# Designing a nanobody against a Providencia DUF3850 protein

The target is a DUF3850 domain-containing protein from Providencia.

Target sequence: MGDIHELKCLAEHFNAALNEGKKAEFRRNDRDFKVGDVMVLSKVIERQSSLLPSNERFFSGYEKTGRKLICLILNVTKVNDVYIELNSLPEFVMISFRIVYVEDNYDT

Starting nanobody, numbered sequentially rather than by an antibody scheme: QVQLVESGGGLVQPGGSLRLSCAASGFIGKVLIMGWYRQAPGKQRELVARFASNGETLYADSVKGRFTISGDNAKNTVYLQMNSLKPEDTAVYYCNALIVTRGSPFKIEWYWGQGTQVTVSS

Co-folded model of the target and the binder:
């Protein structure tokens, strides 16, 4: 049965999935993604220091926006199996999905 | 308490038909996915069919063309029409549902029914 995988998703990629026809996520295979699993994409933005000039800002974490895409995983392709020259690298997967629900955190 | 109530199982001859129903209740929230799994004696539980709230369906290859899943989102209910039944369809059929609940905190979880027996025998 489907595990539920929660992943952080930068706003650019989140909006692409929601509004611009993106139907796949490229991820490290750091957990057992399977067809039939649920993927929760949590929209995040990069936290930056306000004490630095904008061209010198550094990454200090992520802020959750409360928006989520609830997705059904339809296919998982191991990228390293497609390109044999990548077998010495960390394993990556292309996760094909469909959005089944959009959750906004304004209903509390 | 979230409840999934299954009905429609029974004994039927080969070539016959059955219609299973499953209704979800006992929560504040939304049903995102409903579906059916089956488990025959000595075998692993396997997906039969799935109905997502956006209308998409998915079928196991072994039942394509014979089984039809449909749903009524307003009633939080899913149906499985099983036609041209074969002895190898004999199993306990389990309803499941992915439900987002809006209690505090927000939760997304899978829920399972207790199963209904389908027996296809001469």

All structures and binding effects described here are computed, not measured.

## The CDR loops and the target's strands

Trial 1. What does Val100→Ala in the binder's CDR3 do to the starting design?

Prediction: The mutation is expected to enhance affinity. Val100 rests against target Tyr101, whereas alanine has no lasting contact. Elsewhere, binder Glu56 trades its salt bridge with target Arg98 for contact with target Leu74, and binder Phe106 leaves target Lys68. These changes do not readily explain the gain. Ala100 is kept, and this design becomes the reference, the best so far and the basis for further mutations.

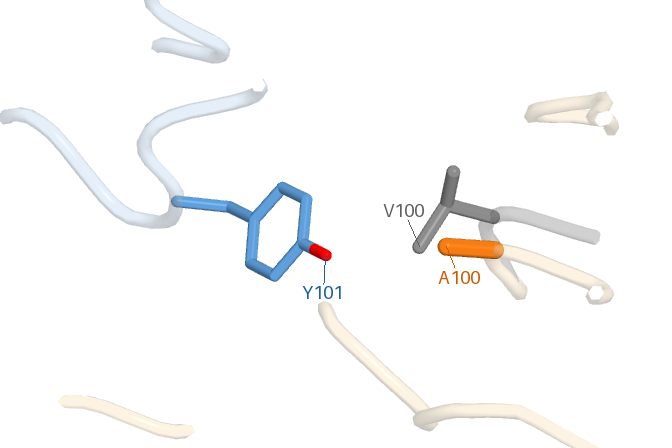
Val100→Ala beside target Tyr101, with the old side chain in gray, the new one in orange and the target in blue. These views use one predicted model apiece and draw its polar contacts as dashes; the discussion ignores those that don't recur across predictions.

Trial 2. How does the binder respond to Leu32→Trp in CDR1 with Phe106→Tyr in CDR3?

Prediction: The pair is predicted to be strongly deleterious. In the reference, Leu32 lies against target Ile70 and Tyr101, and Phe106 against target Glu103. The variant cannot be placed reliably on the target, so its contacts are unknown. Tryptophan may be too bulky for the leucine's site, but neither mutation is tested alone.

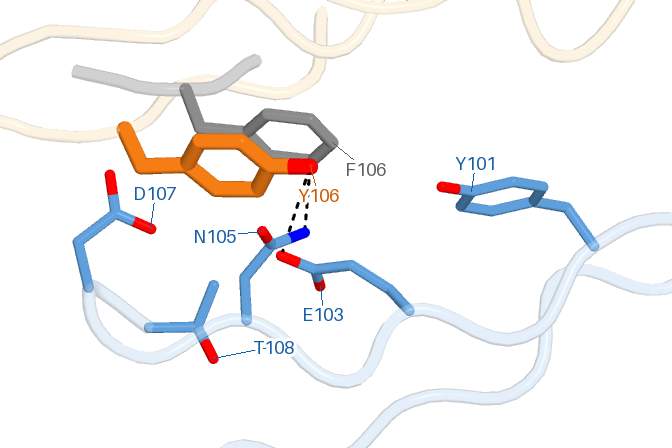
Phe106→Tyr near target Tyr101, Glu103 and Asn105.

Trial 3. What about Leu32→Lys together with Leu98→Gly in CDR3?

Prediction: Affinity is expected to fall sharply, and no dependable binding arrangement emerges. Lysine brings a charge to where Leu32 meets target Ile70 and Tyr101, while glycine removes the side chain that covers target Val38. Either could disrupt this largely nonpolar patch.

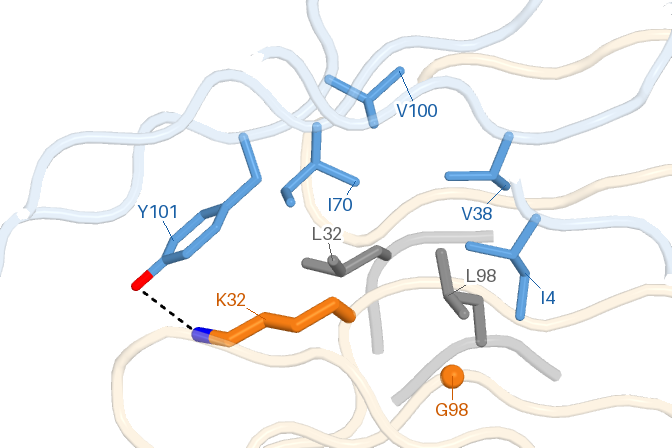
Leu32→Lys and Leu98→Gly among target Ile4, Val38, Ile70, Val100 and Tyr101.

Trial 4. What follows from Val31→Ala in CDR1 and Glu56→Ala in CDR2?

Prediction: Together they are expected to reduce affinity greatly. Val31 has no persistent target contact, while Glu56 lies along target Leu74 and Arg98. Losing an acidic side chain beside arginine is a plausible cause, though Val31 could support its own loop. The modelled complex is too uncertain to decide.

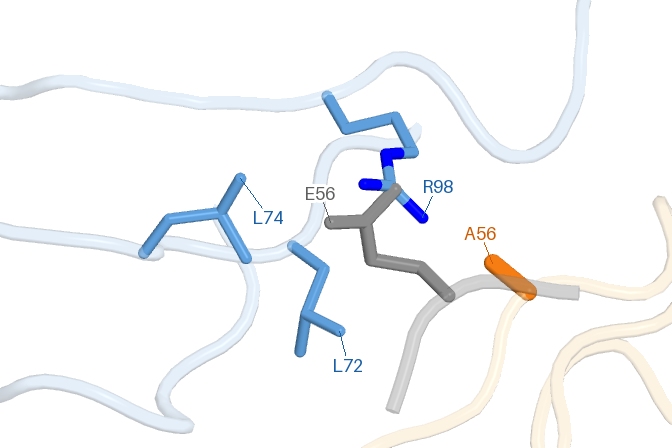
Glu56→Ala with target Leu72, Leu74 and Arg98.

Trial 5. What is the effect of removing a CDR3 charge through Glu109→Gln?

Prediction: The mutation is predicted to be neutral. Neither side chain engages the target steadily. Binder Glu56 regains its salt bridge with target Arg98 without evident benefit, and the reference still carries only Ala100.

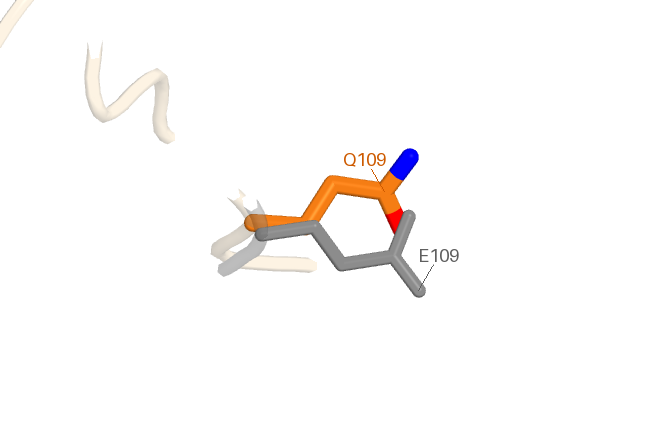
Glu109→Gln, with no target residue near enough to be drawn.

Trial 6. How do Leu98→Tyr and Phe106→Asn fare in CDR3?

Prediction: This combination is predicted to be beneficial. Leu98 reaches only target Val38, but tyrosine spans target Ile4, Val38 and Ile70. Asn106 gives up the phenylalanine's contact with target Glu103. Among other shifts, binder Ala100 and Ile108 settle against target Tyr101, and the Glu56 salt bridge forms. Wider coverage of the hydrophobic patch by the tyrosine ring may explain the gain, although its contribution is not isolated. Both mutations join the reference.

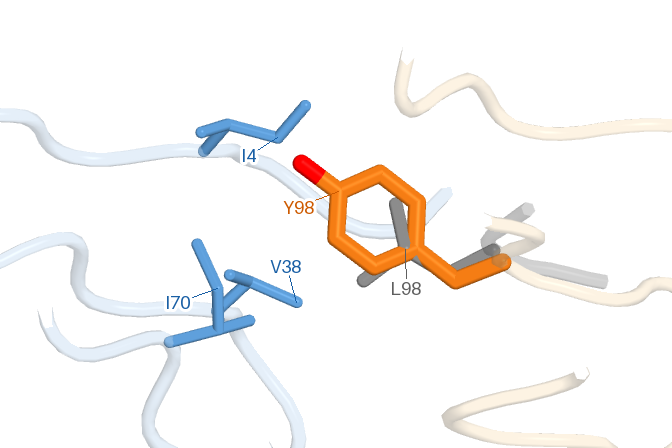
Leu98→Tyr against target Ile4, Val38 and Ile70.

## CDR2, from target Gly36 to Arg98

Trial 7. What happens with Arg50→Thr and Leu58→Phe?

Prediction: The pair is expected to reduce affinity. Arg50 hydrogen-bonds to the backbone of target Gly36, whereas the shorter threonine only grazes target Leu72. Leu58 fits against target Val35, Leu72 and Leu74, but phenylalanine retains only Val35. Both the lost bond and the poorer nonpolar fit may contribute.

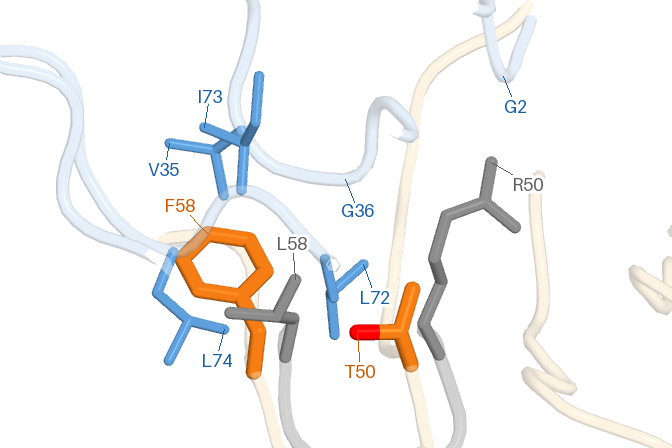
Arg50→Thr and Leu58→Phe around target Val35, Gly36, Leu72 and Leu74.

Trial 8. And if Leu58→Phe is paired with Arg50→Ser?

Prediction: A large reduction in affinity is expected. Serine also loses the bond to target Gly36 and just brushes target Leu72. Phe58 meets target Val35 and Leu74, while binder Ala100 and Ile108 lose target Tyr101 and Glu103, respectively. Only position 50 differs from the previous trial, so serine appears less suitable than threonine here, perhaps because it fills less space.

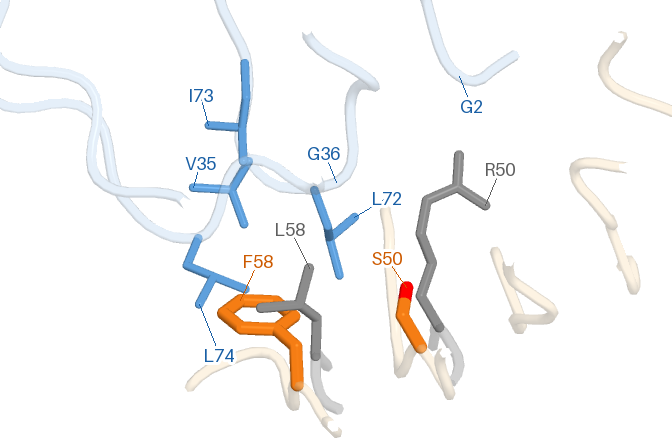
Arg50→Ser and Leu58→Phe around target Val35, Gly36, Leu72 and Leu74.

Trial 9. What comes of replacing two charged residues, through Lys30→Val in CDR1 and Glu56→Gln?

Prediction: The changes are predicted to be highly deleterious, leaving the binder without a trustworthy placement. In the reference, Lys30 lies against target Tyr101 and Glu56 pairs with target Arg98. Valine has less reach, and glutamine cannot form a salt bridge. That bridge comes and goes in other designs, however, so its loss alone is a doubtful explanation.

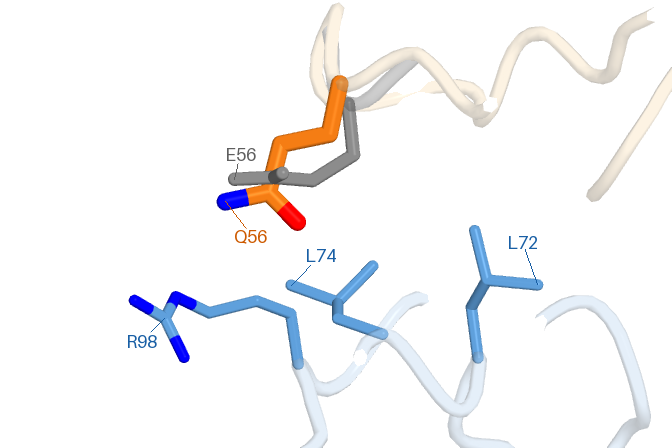
Glu56→Gln, laid onto the earlier design's pose, near target Leu72, Leu74 and Arg98.

## The nonpolar patches at target Ile70 and Val35

Trial 10. What does Ile108→Val, one carbon shorter, do in CDR3?

Prediction: It is expected to reduce affinity. Ile108 contacts target Ile70, Tyr101 and Glu103, while valine scarcely reaches Glu103. Binder Leu32 picks up target Ile70, apparently without compensating. This lone mutation suggests that the isoleucine's extra length matters for packing.

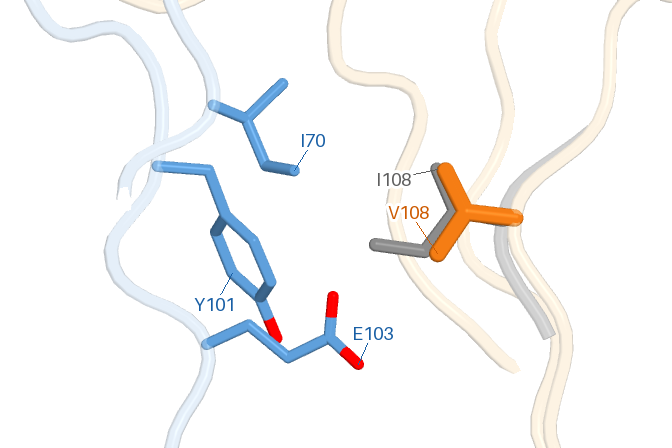
Ile108→Val beside target Ile70, Tyr101 and Glu103.

Trial 11. How does Leu58→Phe behave alongside Ile108→Asp?

Prediction: The result is predicted to be strongly deleterious. Asp108 forms a salt bridge with target Lys68, but it loses the isoleucine's packing and sits near the like charge of target Glu103. Phe58 touches target Val35 and Gly36, abandoning Leu72 and Leu74. A new ion pair probably cannot repay the repulsion and lost hydrophobic contact.

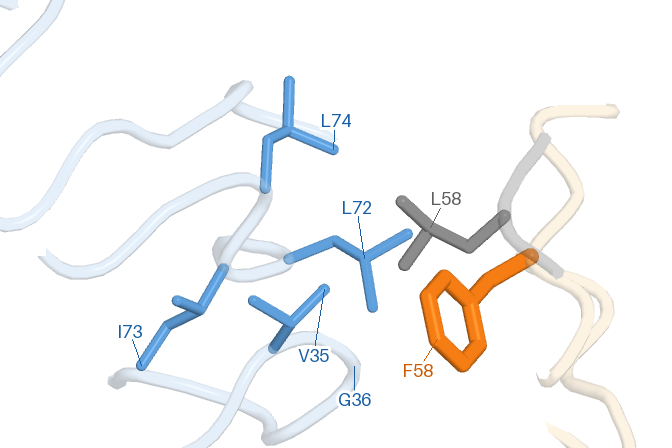
Leu58→Phe with target Val35, Gly36, Leu72 and Leu74.

Trial 12. What results from Arg50→Glu with Tyr98→His?

Prediction: Reduced affinity is expected. Glu50 still touches target Gly36 but makes no hydrogen bond, plausibly because a carboxylate cannot donate one to a backbone carbonyl. The smaller His98 keeps target Ile4 and Val38 but loses Ile70. Binder Leu58 also slips off target Leu72 and Leu74, so the cost may have several sources.

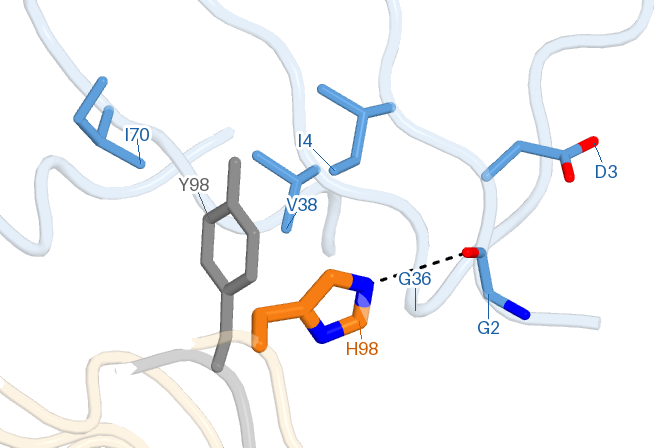
Tyr98→His near target Ile4, Val38 and Ile70.

Trial 13. Where do Asn54→Asp and Leu58→Gly, both in CDR2, lead?

Prediction: They are expected to reduce affinity severely, and the variant's position on the target is unresolved. In the reference, Asn54 hydrogen-bonds to the backbone of target Ile99, and Leu58 covers target Val35, Leu72 and Leu74. Aspartate lacks the amide donor and glycine has no side chain, so both interactions may be lost.

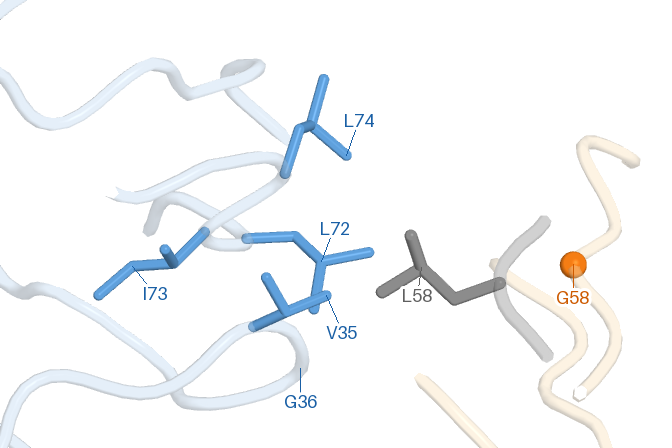
Leu58→Gly opposite target Val35, Leu72 and Leu74.

## The target's N-terminus and the Gly36 backbone

Trial 14. What do Arg50→Asn in CDR2 and Trp110→Leu in CDR3 do together?

Prediction: The pair is expected to enhance affinity. Asn50 preserves the hydrogen bond to target Gly36 that threonine, serine and glutamate lack. Leu110 touches only target Gly2, giving up the tryptophan's bond to that backbone and its contacts with target Ile4 and Val38. Meanwhile, binder Leu32 gains target Ile70, and binder Ile33 gains target Leu72 and Val100. Closer seating of CDR1 may outweigh the losses, which include the Glu56 salt bridge and the contact of binder Tyr98 with target Ile70. Both mutations enter the reference.

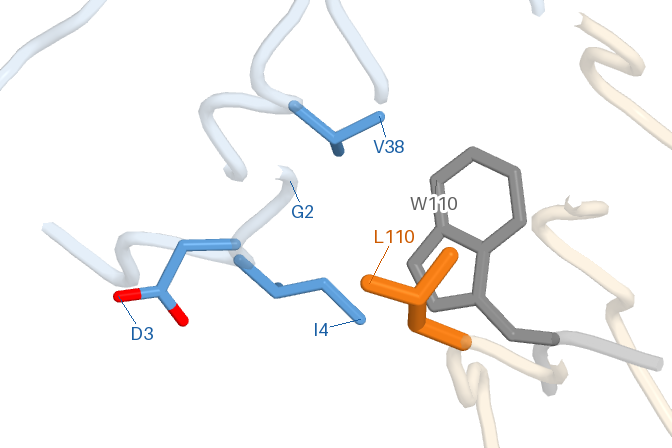
Trp110→Leu beside target Gly2, Asp3, Ile4 and Val38.

Trial 15. What if Asn50→Arg and Asn106→Phe restore two starting residues?

Prediction: The combination is predicted to be neutral. Arg50 bonds to target Gly36 as asparagine does, and also touches target Leu72. Phe106 meets target Ile70, Tyr101 and Glu103, where Asn106 has no stable partner. Added contacts need not improve a design, and the reference is unchanged.

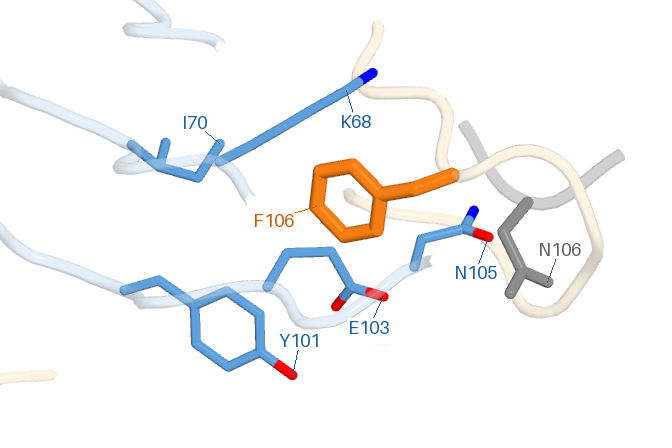
Asn106→Phe near target Lys68, Ile70, Tyr101 and Glu103.

Trial 16. How does the reversion Leu110→Trp fare alone?

Prediction: It is predicted to be deleterious. Tryptophan recovers its bond to target Gly2 and its packing with target Ile4 and Val38. However, binder Asn50 loses its bond to target Gly36, and binder Leu32 and Tyr37 part from target Ile70 and Gly2, respectively. The large ring may fit locally at the expense of the wider interface. With Asn50 present, leucine is favored and stays.

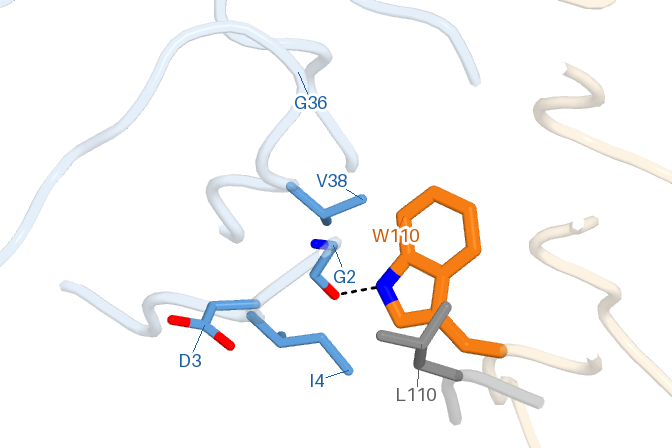
Leu110→Trp with target Gly2, Ile4, Gly36 and Val38.

## The whole interface

The best design comes from trial 14 and carries Arg50→Asn, Leu98→Tyr, Val100→Ala, Phe106→Asn and Trp110→Leu. Its interface is modelled with confidence, and the mutations together are expected to enhance affinity greatly over the start.

Final sequence: QVQLVESGGGLVQPGGSLRLSCAASGFIGKVLIMGWYRQAPGKQRELVANFASNGETLYADSVKGRFTISGDNAKNTVYLQMNSLKPEDTAVYYCNAYIATRGSPNKIELYWGQGTQVTVSS

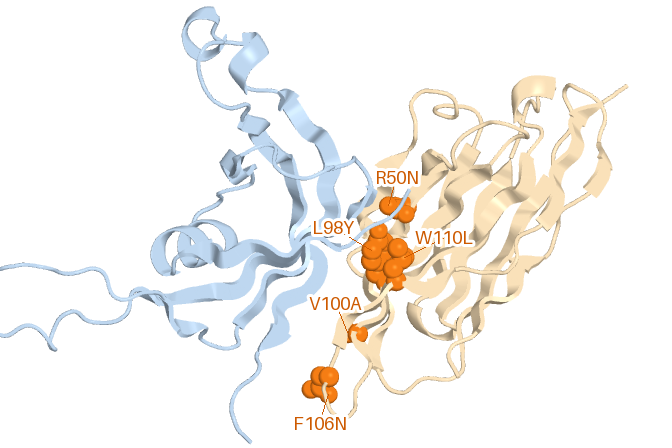
The final complex, with the target in pale blue, the binder in pale orange and the side chains that differ from the start as orange spheres.

The predictions favor a binder that covers the target's nonpolar surface with well-sized side chains. Binder Tyr98 lies over target Ile4 and Val38 and bonds to the backbone of target Asp3. Binder Leu32 and Ile108 cover target Ile70, binder Ile33 meets target Leu72 and Val100, and binder Leu58 meets target Val35 and Leu74.

They also favor hydrogen bonds to the target's backbone: asparagine or arginine at binder position 50 for Gly36, and binder Asn54 for Ile99. Binder Glu56 beside target Arg98 and binder Lys30 on target Tyr101 seem worth retaining, though the evidence comes from paired mutations. Alanine is preferred to valine at binder position 100, and leucine to tryptophan at 110 alongside Asn50, while 106 and 109 appear more tolerant.

The predictions argue against shortening binder Ile108. With less certainty about individual causes, they also disfavor aspartate at 108, bulk or charge at 32, phenylalanine or glycine at 58, glycine or histidine at 98, and side chains at 50 that fail to bond with the target's backbone.